The target is a PRC-barrel domain-containing protein, or possibly one domain of it, and the binder is an antibody Fv. Every structure here, and every gain, loss or tie, comes from computation rather than measurement.

Target sequence: MIQMPPSGFGREILNRPILDGAGDTLGYLSDFIFDPRSGKVVSLLVLISEELDPALLPWPVKKGLLEVPVEEVAEISNAIRLHQ

Starting design: VH: DVQLVESGGGLVQPGGSRKLSCAASGFTFSKYDMHWVRQAPEMGLEWVAYINHNSYVIYYGDTVKGRFTISRDNPKNTLFLQMTSLRSEDTAMYYCARALGEYSLIRRGMDYWGQGTSVTVSS VL: NIMLTQSPSSLAVSAGERVTMSCKSTQSLYYPYAKKNRLAWYQQKPGQSPKLLIYWASTRDSGVPDRFTGSGSGTDFTLTINSVQPEDLAVYYCHQNMMPSTFGGGTKLEIK

The predicted pose of the binder on its target:
């Protein structure tokens, strides 16, 4: 798909792995939360493995999805790397 | 009946290239992360590369980074290792190995290994 | 990169004896989000491919005899064979899975 930078289809990054600061996979991108007033992405919603303990994760889990603030994103490529 | 069969080894000259294959059967290949591990003659094990089930997460050992490429063809149940710029220290038995657990994010270990394919880099 | 140091490099014991071997990591292998140490133990018998014994430091893989026990956390890990059998003749490797992954140098176990 050809798009002008910085634009792109949001669905193209769905299902990409979310990597923590150590490069370990926390889960896969499932959805976003947007602010309807600004149109900006606020958070990534991450489907996490049942092997992870939600109580030990640094961000809240709501309806089975880890809610990662967008400012935690360090890099987007084939994977979405977080700062921490 | 899990089975992993490596092929594509042999004699190659320094600076040459070789592509190894690993044919998987007896399990749903597309649900499992995979590794390459090598062992030089009379030496210990050296981890070479990792690829997750959908190829989005790939890691290499420092000694092969930039020269080797791990890949997989899930429809064909096949794992690959493309080797380039081969050196004498790359001489080893090369094993493919399956990571334990379907879609596992908390890596356990490598529960099934092939018999290996031998690569000899010699002038 | 995380380095693993195994000791001793080799040992010889009589069948029925208890054996312990050490694996020390230069960095913690503890993954706090799951409370697991990403350390595994492998057995390699002469002329064979490696076989998984223990993962997450202390969990035996399916079919592994209970005489094999893994313990330790963080940086210090131990494999114990409570009553060594003749078929346990092998080299034992520890392996860390905190990418990039590494193996220890191995401990060779011989049976007198």
């Amino acid at each position: 798909m050809i798009q002008m930078p910085p634009s792109g289809f949001g669905r193209e990054i769905l299902n990409r792995p979310i990597l923590d600061g150590a490069g370990d996979t926390l889960g896969y991108l499932s959805d976003f939360i947007f602010d309807p007033r600004s149109g900006k992405v606020v958070s990534l919603l991450v489907l996490i493995s049942e092997e992870l303990d939600p109580a030990l994760l640094p961000w809240p889990v709501k309806k089975g999805l880890l809610e990662v603030p967008v400012e935690e994103v360090a890099e987007i490529s084939n994977a979405i790397r977080l700062h921490q | 009946d899990v089975q992993l069969v490596e092929s594509g080894g042999g004699l190659v000259q320094p600076g040459g290239s070789r592509k190894l294959s690993c044919a998987a059967s007896g399990f749903t290949f597309s649900k499992y992360d995979m590794h390459w591990v090598r062992q030089a003659p009379e030496m210990g094990l050296e981890w070479v590369a990792y690829i997750n089930h959908n190829s989005y997460v790939i890691y290499y050992g420092d000694t092969v980074k930039g020269r080797f490429t791990i890949s997989r063809d899930n429809p064909k149940n096949t794992l690959f290792l493309q080797m380039t710029s081969l050196r004498s220290e790359d001489t080893a038995m090369y094993y493919c190995a399956r990571a334990l657990g379907e879609y596992s994010l908390i890596r356990r270990g490598m529960d099934y290994w092939g018999q290996g394919t031998s690569v000899t880099v010699s002038s | 990169n995380i380095m693993l140091t195994q000791s001793p490099s080799s040992l010889a014991v009589s069948a029925g004896e208890r054996v312990t071997m050490s694996c020390k990591s230069t960095q913690s292998l503890y993954y706090p989000y799951a409370k697991k140490n990403r350390l595994a133990w492998y057995q390699q018998k002469p002329g064979q491919s490696p076989k998984l014994l223990i993962y997450w430091a202390s969990t035996r893989d399916s079919g592994v005899p209970d005489r094999f026990t893994g313990s330790g956390s963080g940086t210090d890990f131990t494999l114990t064979i409570n009553s060594v059998q003749p078929e346990d003749l092998a080299v034992y490797y520890c392996h860390q899975n905190m990418m990039p992954s590494t193996f220890g140098g191995g401990t060779k176990l011989e049976i007198k």

H: and L: mark the binder's heavy and light chains, each numbered sequentially rather than by an antibody scheme. Residues without a prefix belong to the target.

In the starting model, CDR-H2 lies against R16, P17 and Y28 and hydrogen-bonds to Y28 and the G23 backbone. CDR-H3 reaches T25, Y28, S49, E51 and L52, while CDR-L1 covers D24, L26, L52 and L56 to P58. Salt bridges join H:R107 and L:R38 to D24, and H:R108 to E51. Each variant is compared with the parent, the best design up to that point.

Is predicted binding tighter or looser after H:Y59S?

Result: Looser. In CDR-H2, H:Y59 hydrogen-bonds to the backbone of target loop residue G23. Serine keeps a hydroxyl but is probably too short to reach, and the variant has no reliable placement on the target.

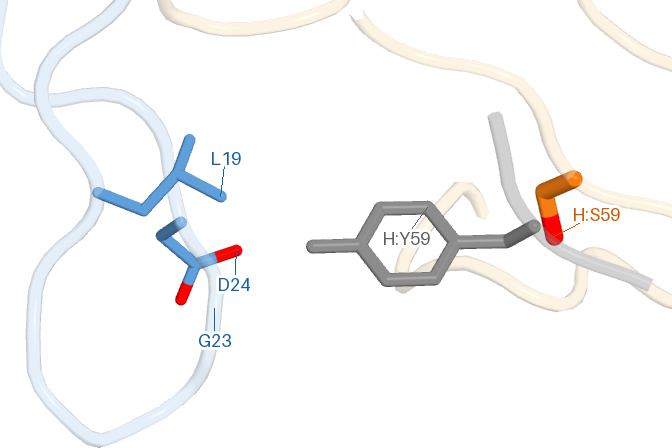
H:Y59S near target L19, G23 and D24, with the old side chain gray, the new one orange and the target's residues blue. These views use one predicted model apiece and draw its polar contacts as dashes; the text follows the consensus of the predictions, so the two can differ.

Would H:Y59H be a step backward for this binder?

Result: Yes, predicted binding worsens. Histidine offers a ring that can hydrogen-bond, but its shorter reach may leave the G23 backbone without a partner. How the variant sits is uncertain.

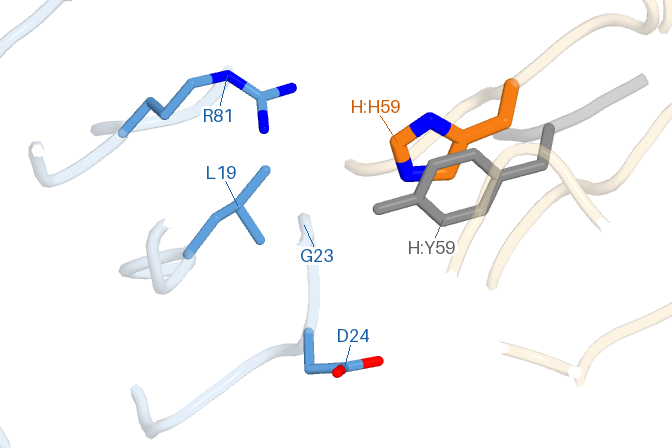
H:Y59H with target L19, G23, D24 and R81.

Claim: the H:L105H/L:A34Y variant is a better binder than the parent. Agree or disagree?

Result: Disagree; it is predicted to bind worse. H:L105 in CDR-H3 rests against T25, Y28 and S49, while L:A34 in CDR-L1 only grazes E51 and L52. Rigid rings might crowd these sites, but with no dependable model of the complex, neither replacement can be singled out.

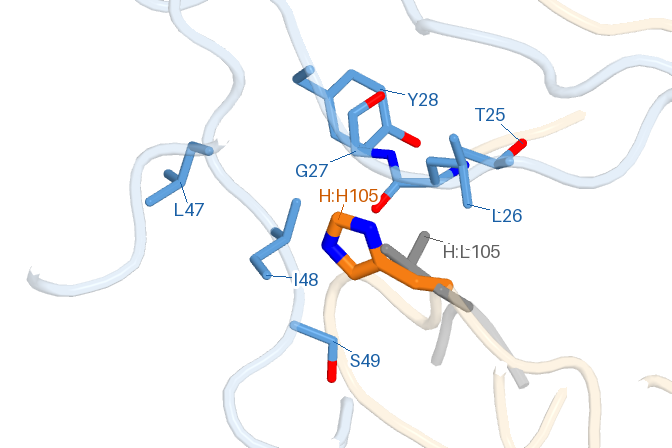
H:L105H beside target T25 to Y28 and L47 to S49.

Relative to the parent, would H:Y56D/H:L105R be expected to raise or lower binding?

Result: Lower it, most likely. Aspartate removes the CDR-H2 ring that lies against R16 and P17, and arginine puts a bulky charged group where leucine meets T25, Y28 and S49. Either or both could be responsible, and the new contacts cannot be read with confidence.

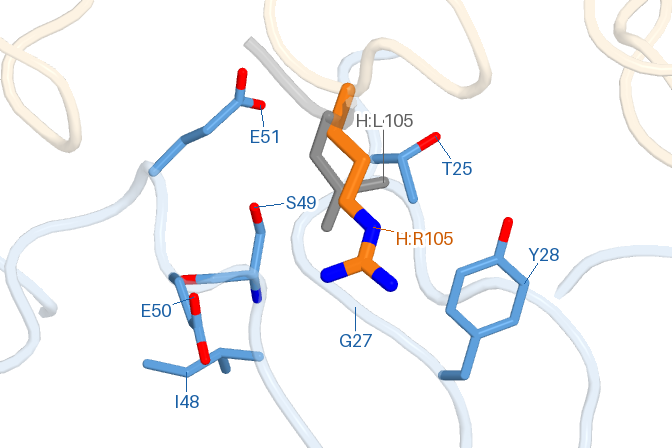
H:L105R among target T25, G27, Y28 and I48 to E51.

How would H:H53Y change the interaction with the target?

Result: It is predicted to weaken it. H:H53 in CDR-H2 leans on Y28, a target strand residue. The larger tyrosine may not fit the same space, though no trustworthy arrangement emerges to confirm that.

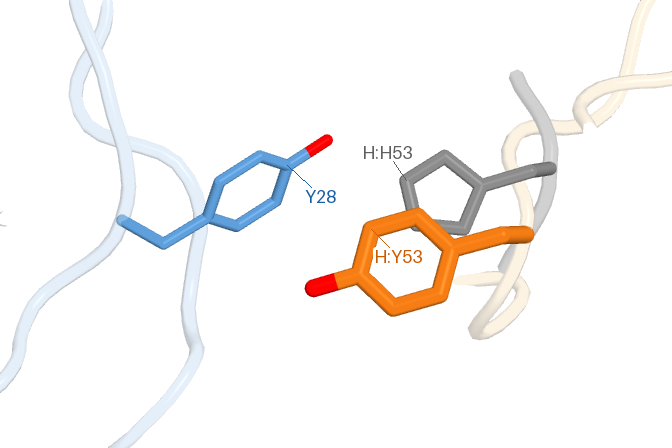
H:H53Y next to target Y28.

If the L:Y31S variant were made, would it lose grip on the target?

Result: Yes, its grip is expected to loosen. The ring of L:Y31 in CDR-L1 contacts D24 and L52, and serine probably leaves that surface uncovered. The binder no longer settles into a clear position.

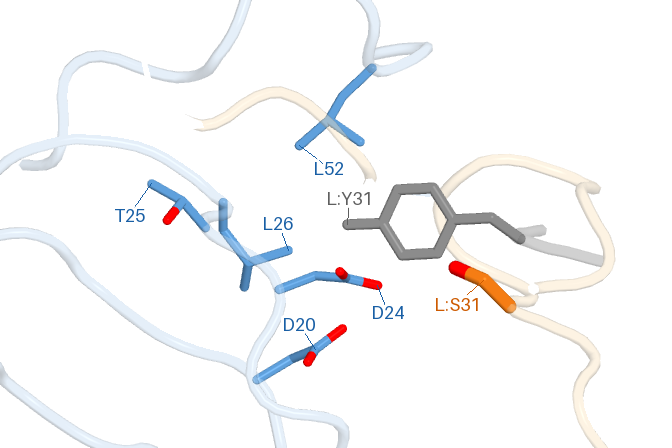
L:Y31S with target D20, D24, T25, L26 and L52.

Does H:Y59L make predicted binding tighter or looser?

Result: Looser. Leucine retains hydrophobic bulk, but its side chain cannot make tyrosine's hydrogen bond to G23. The modelled placement is unreliable, so that explanation remains an inference.

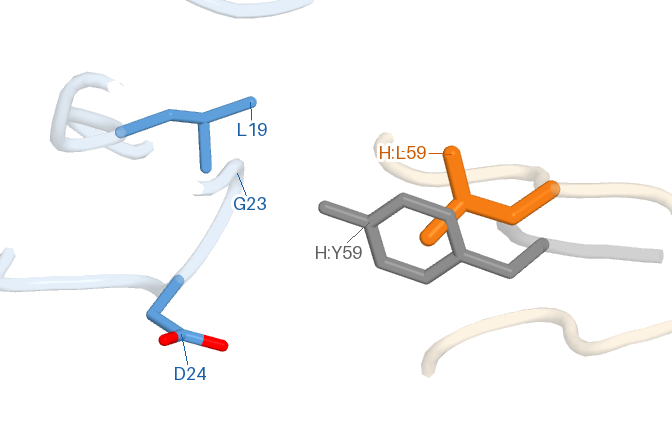
H:Y59L near target L19, G23 and D24.

Would H:Y59P set this binder back?

Result: Yes, computed binding worsens. Proline gives up the side-chain bond to G23 and may also strain the binder's backbone. No convincing complex is obtained.

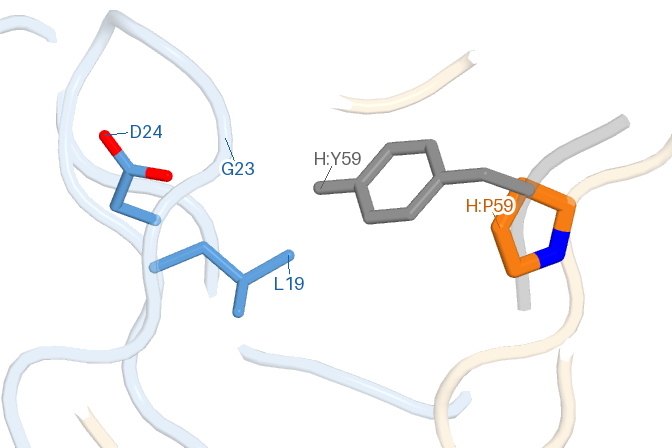
H:Y59P near target L19, G23 and D24.

Claim: L:R38K/L:M99I binds better than the parent. Agree or disagree?

Result: Agree, it is predicted to bind better. In CDR-L1, L:K38 keeps arginine's salt bridge to D24, although it no longer presses against that residue. In CDR-L3, L:M99 has no consistent target contact, whereas L:I99 brushes A22. These small shifts do not show which replacement helps. Both carry forward in the new parent.

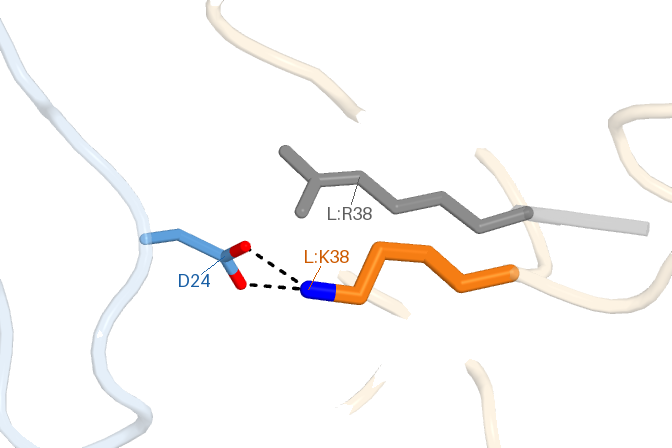
L:R38K and target D24.

Would H:S55A be expected to raise or lower binding?

Result: Neither; it would likely leave binding unchanged. Serine and alanine at this CDR-H2 position both just skim N78 in a target loop, so the hydroxyl seems to contribute little. The parent keeps its serine.

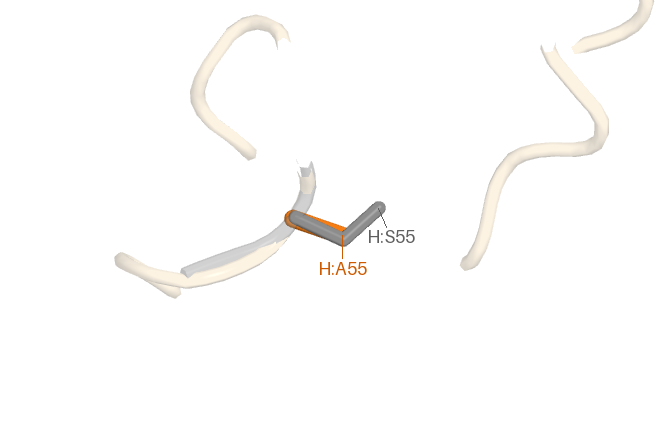
H:S55A, with no target residue close enough to be drawn.

What would H:L105K do to the interaction?

Result: It is predicted to strengthen it. Leucine's contacts with T25, Y28 and S49 and its backbone hydrogen bond to E51 give way to a lysine lying against E51. Nearby, H:R107 gains hydrogen bonds to the backbone of A22 and G23, and another from its own backbone to D24.

A flexible, positive side chain plausibly suits this acidic patch and lets CDR-H3 settle differently, although lysine forms no salt bridge in the model. The earlier histidine and arginine each came with a second replacement, so they cannot be compared directly with lysine. H:K105 joins the parent.

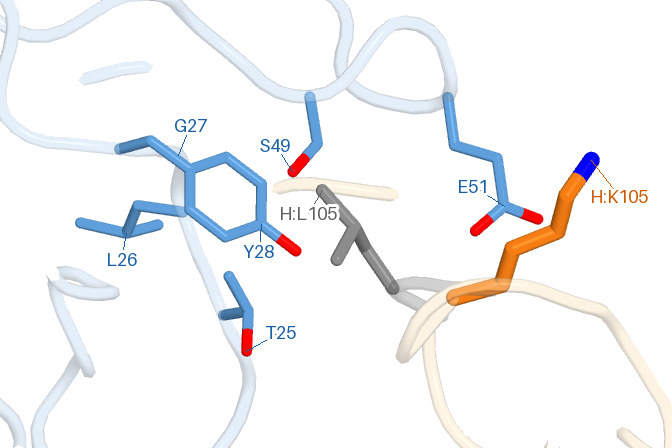
H:L105K with target T25 to Y28, S49 and E51.

If H:Y59H were made in this updated parent, would it lose grip?

Result: Yes, its predicted grip loosens. Histidine makes only glancing contact with G23, and the hydrogen bond is gone. This supports the idea that the position needs both tyrosine's length and its hydroxyl.

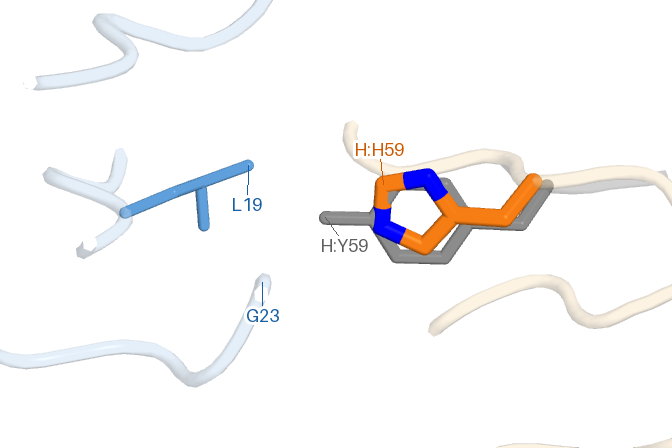
H:Y59H beside target L19 and G23.

Tighter or looser binding after L:I99L?

Result: Looser, by prediction. Isoleucine lightly touches A22 and G23, while leucine grazes only A22. Elsewhere, H:Y59 loses its bond to G23, H:R107 its backbone bond to D24, and L:Y31 its contact with A22. H:H53 gains a hydrogen bond to Y28 and H:Y56 a contact with R16, apparently without compensating. Isoleucine's branching may help seat its neighbours around the A22 to D24 loop.

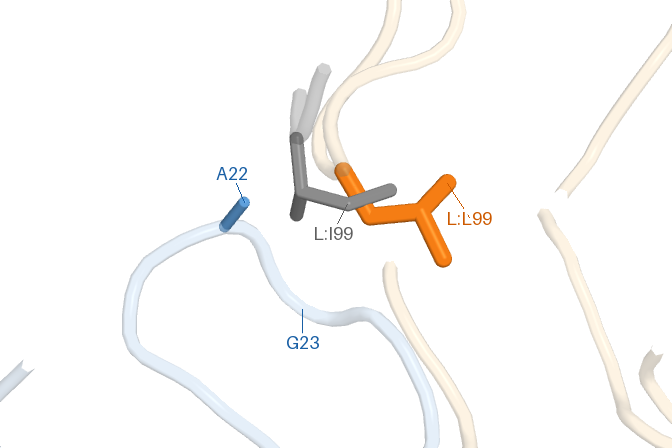
L:I99L with target A22 and G23.

Would L:A34K be a step backward?

Result: No, a large predicted step forward. Alanine scarcely reaches L52 and L56, but lysine lies along L52 and hydrogen-bonds to the E51 backbone. Its slender carbon chain and terminal amine seem well matched to a hydrophobic side chain beside a backbone carbonyl, a fit the tyrosine in the earlier double variant may lack. H:Y59 also closes against G23 and L:Y33 against Q84, while L:Y31 loses contact with D24. This variant becomes the parent.

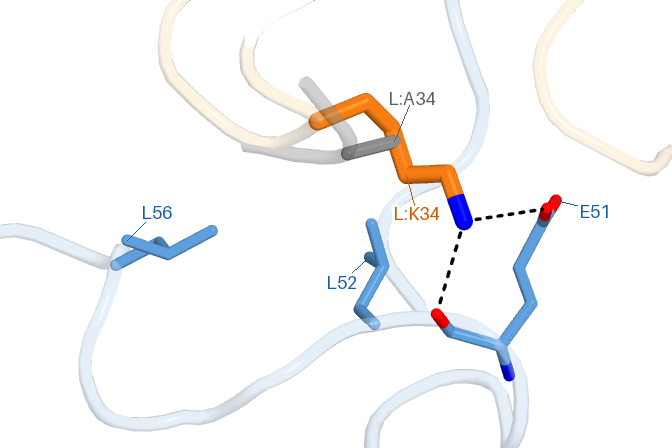
L:A34K with target E51, L52 and L56.

Claim: H:I106Y/H:R107Y improves on the parent. Agree or disagree?

Result: Disagree; it is predicted to bind far worse. In CDR-H3, H:I106 nestles among D24, E51 and L52, its backbone bonded to E51. H:R107 forms a salt bridge with D24 and hydrogen-bonds along A22 to D24. Tyrosine adds bulk at the first site and removes the charge at the second. No credible complex results, and the loss cannot be divided between the replacements.

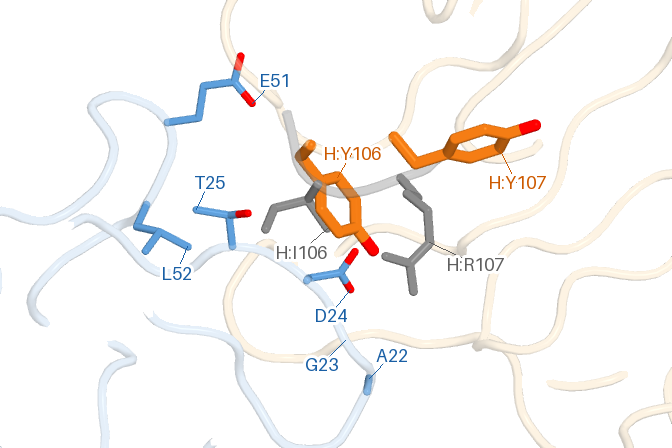
H:I106Y/H:R107Y with target A22 to T25, E51 and L52.

The best design overall is H:L105K/L:A34K/L:R38K/L:M99I. It has a confidently modelled interface and is predicted to bind far better than the starting design.

Final design: VH: DVQLVESGGGLVQPGGSRKLSCAASGFTFSKYDMHWVRQAPEMGLEWVAYINHNSYVIYYGDTVKGRFTISRDNPKNTLFLQMTSLRSEDTAMYYCARALGEYSKIRRGMDYWGQGTSVTVSS VL: NIMLTQSPSSLAVSAGERVTMSCKSTQSLYYPYKKKNKLAWYQQKPGQSPKLLIYWASTRDSGVPDRFTGSGSGTDFTLTINSVQPEDLAVYYCHQNMIPSTFGGGTKLEIK

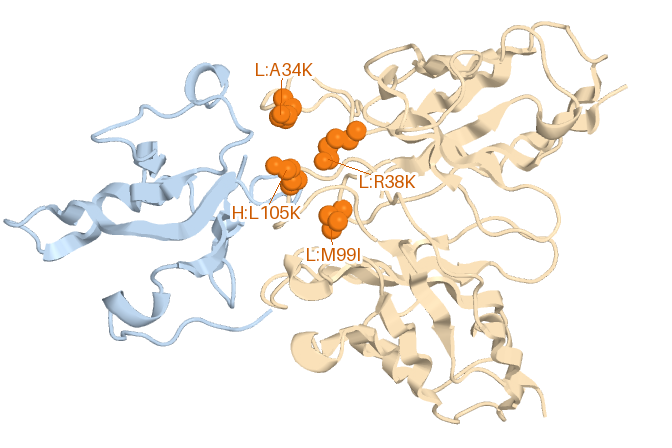
The whole final complex, with the target pale blue, the binder pale orange and the side chains that differ from the start as orange spheres.

The predictions favor a binder that meets the acidic loop residues D24 and E51 with positive side chains and also bonds to the surrounding backbone. H:R107 and L:K38 pair with D24, H:R108 pairs with E51, and H:K105 rests against E51. A long, flexible lysine at L:34, covering L52 and reaching the E51 backbone, brings the largest predicted gain. The G23 backbone is best served by tyrosine at H:59, with isoleucine preferred to leucine nearby at L:99.

Aromatic and aliphatic side chains supply the rest of the modelled fit: H:Y56 and H:V57 at P17, H:I106 at L52, L:Y31 at D20 and A22, and L:Y33 across L26, L57 and P58. Serine and alanine do about equally well at H:55. The predictions argue against shorter residues at H:59, serine at L:31 and tyrosine at H:53. They also disfavor the pairs H:L105H/L:A34Y, H:Y56D/H:L105R and, most strongly, H:I106Y/H:R107Y.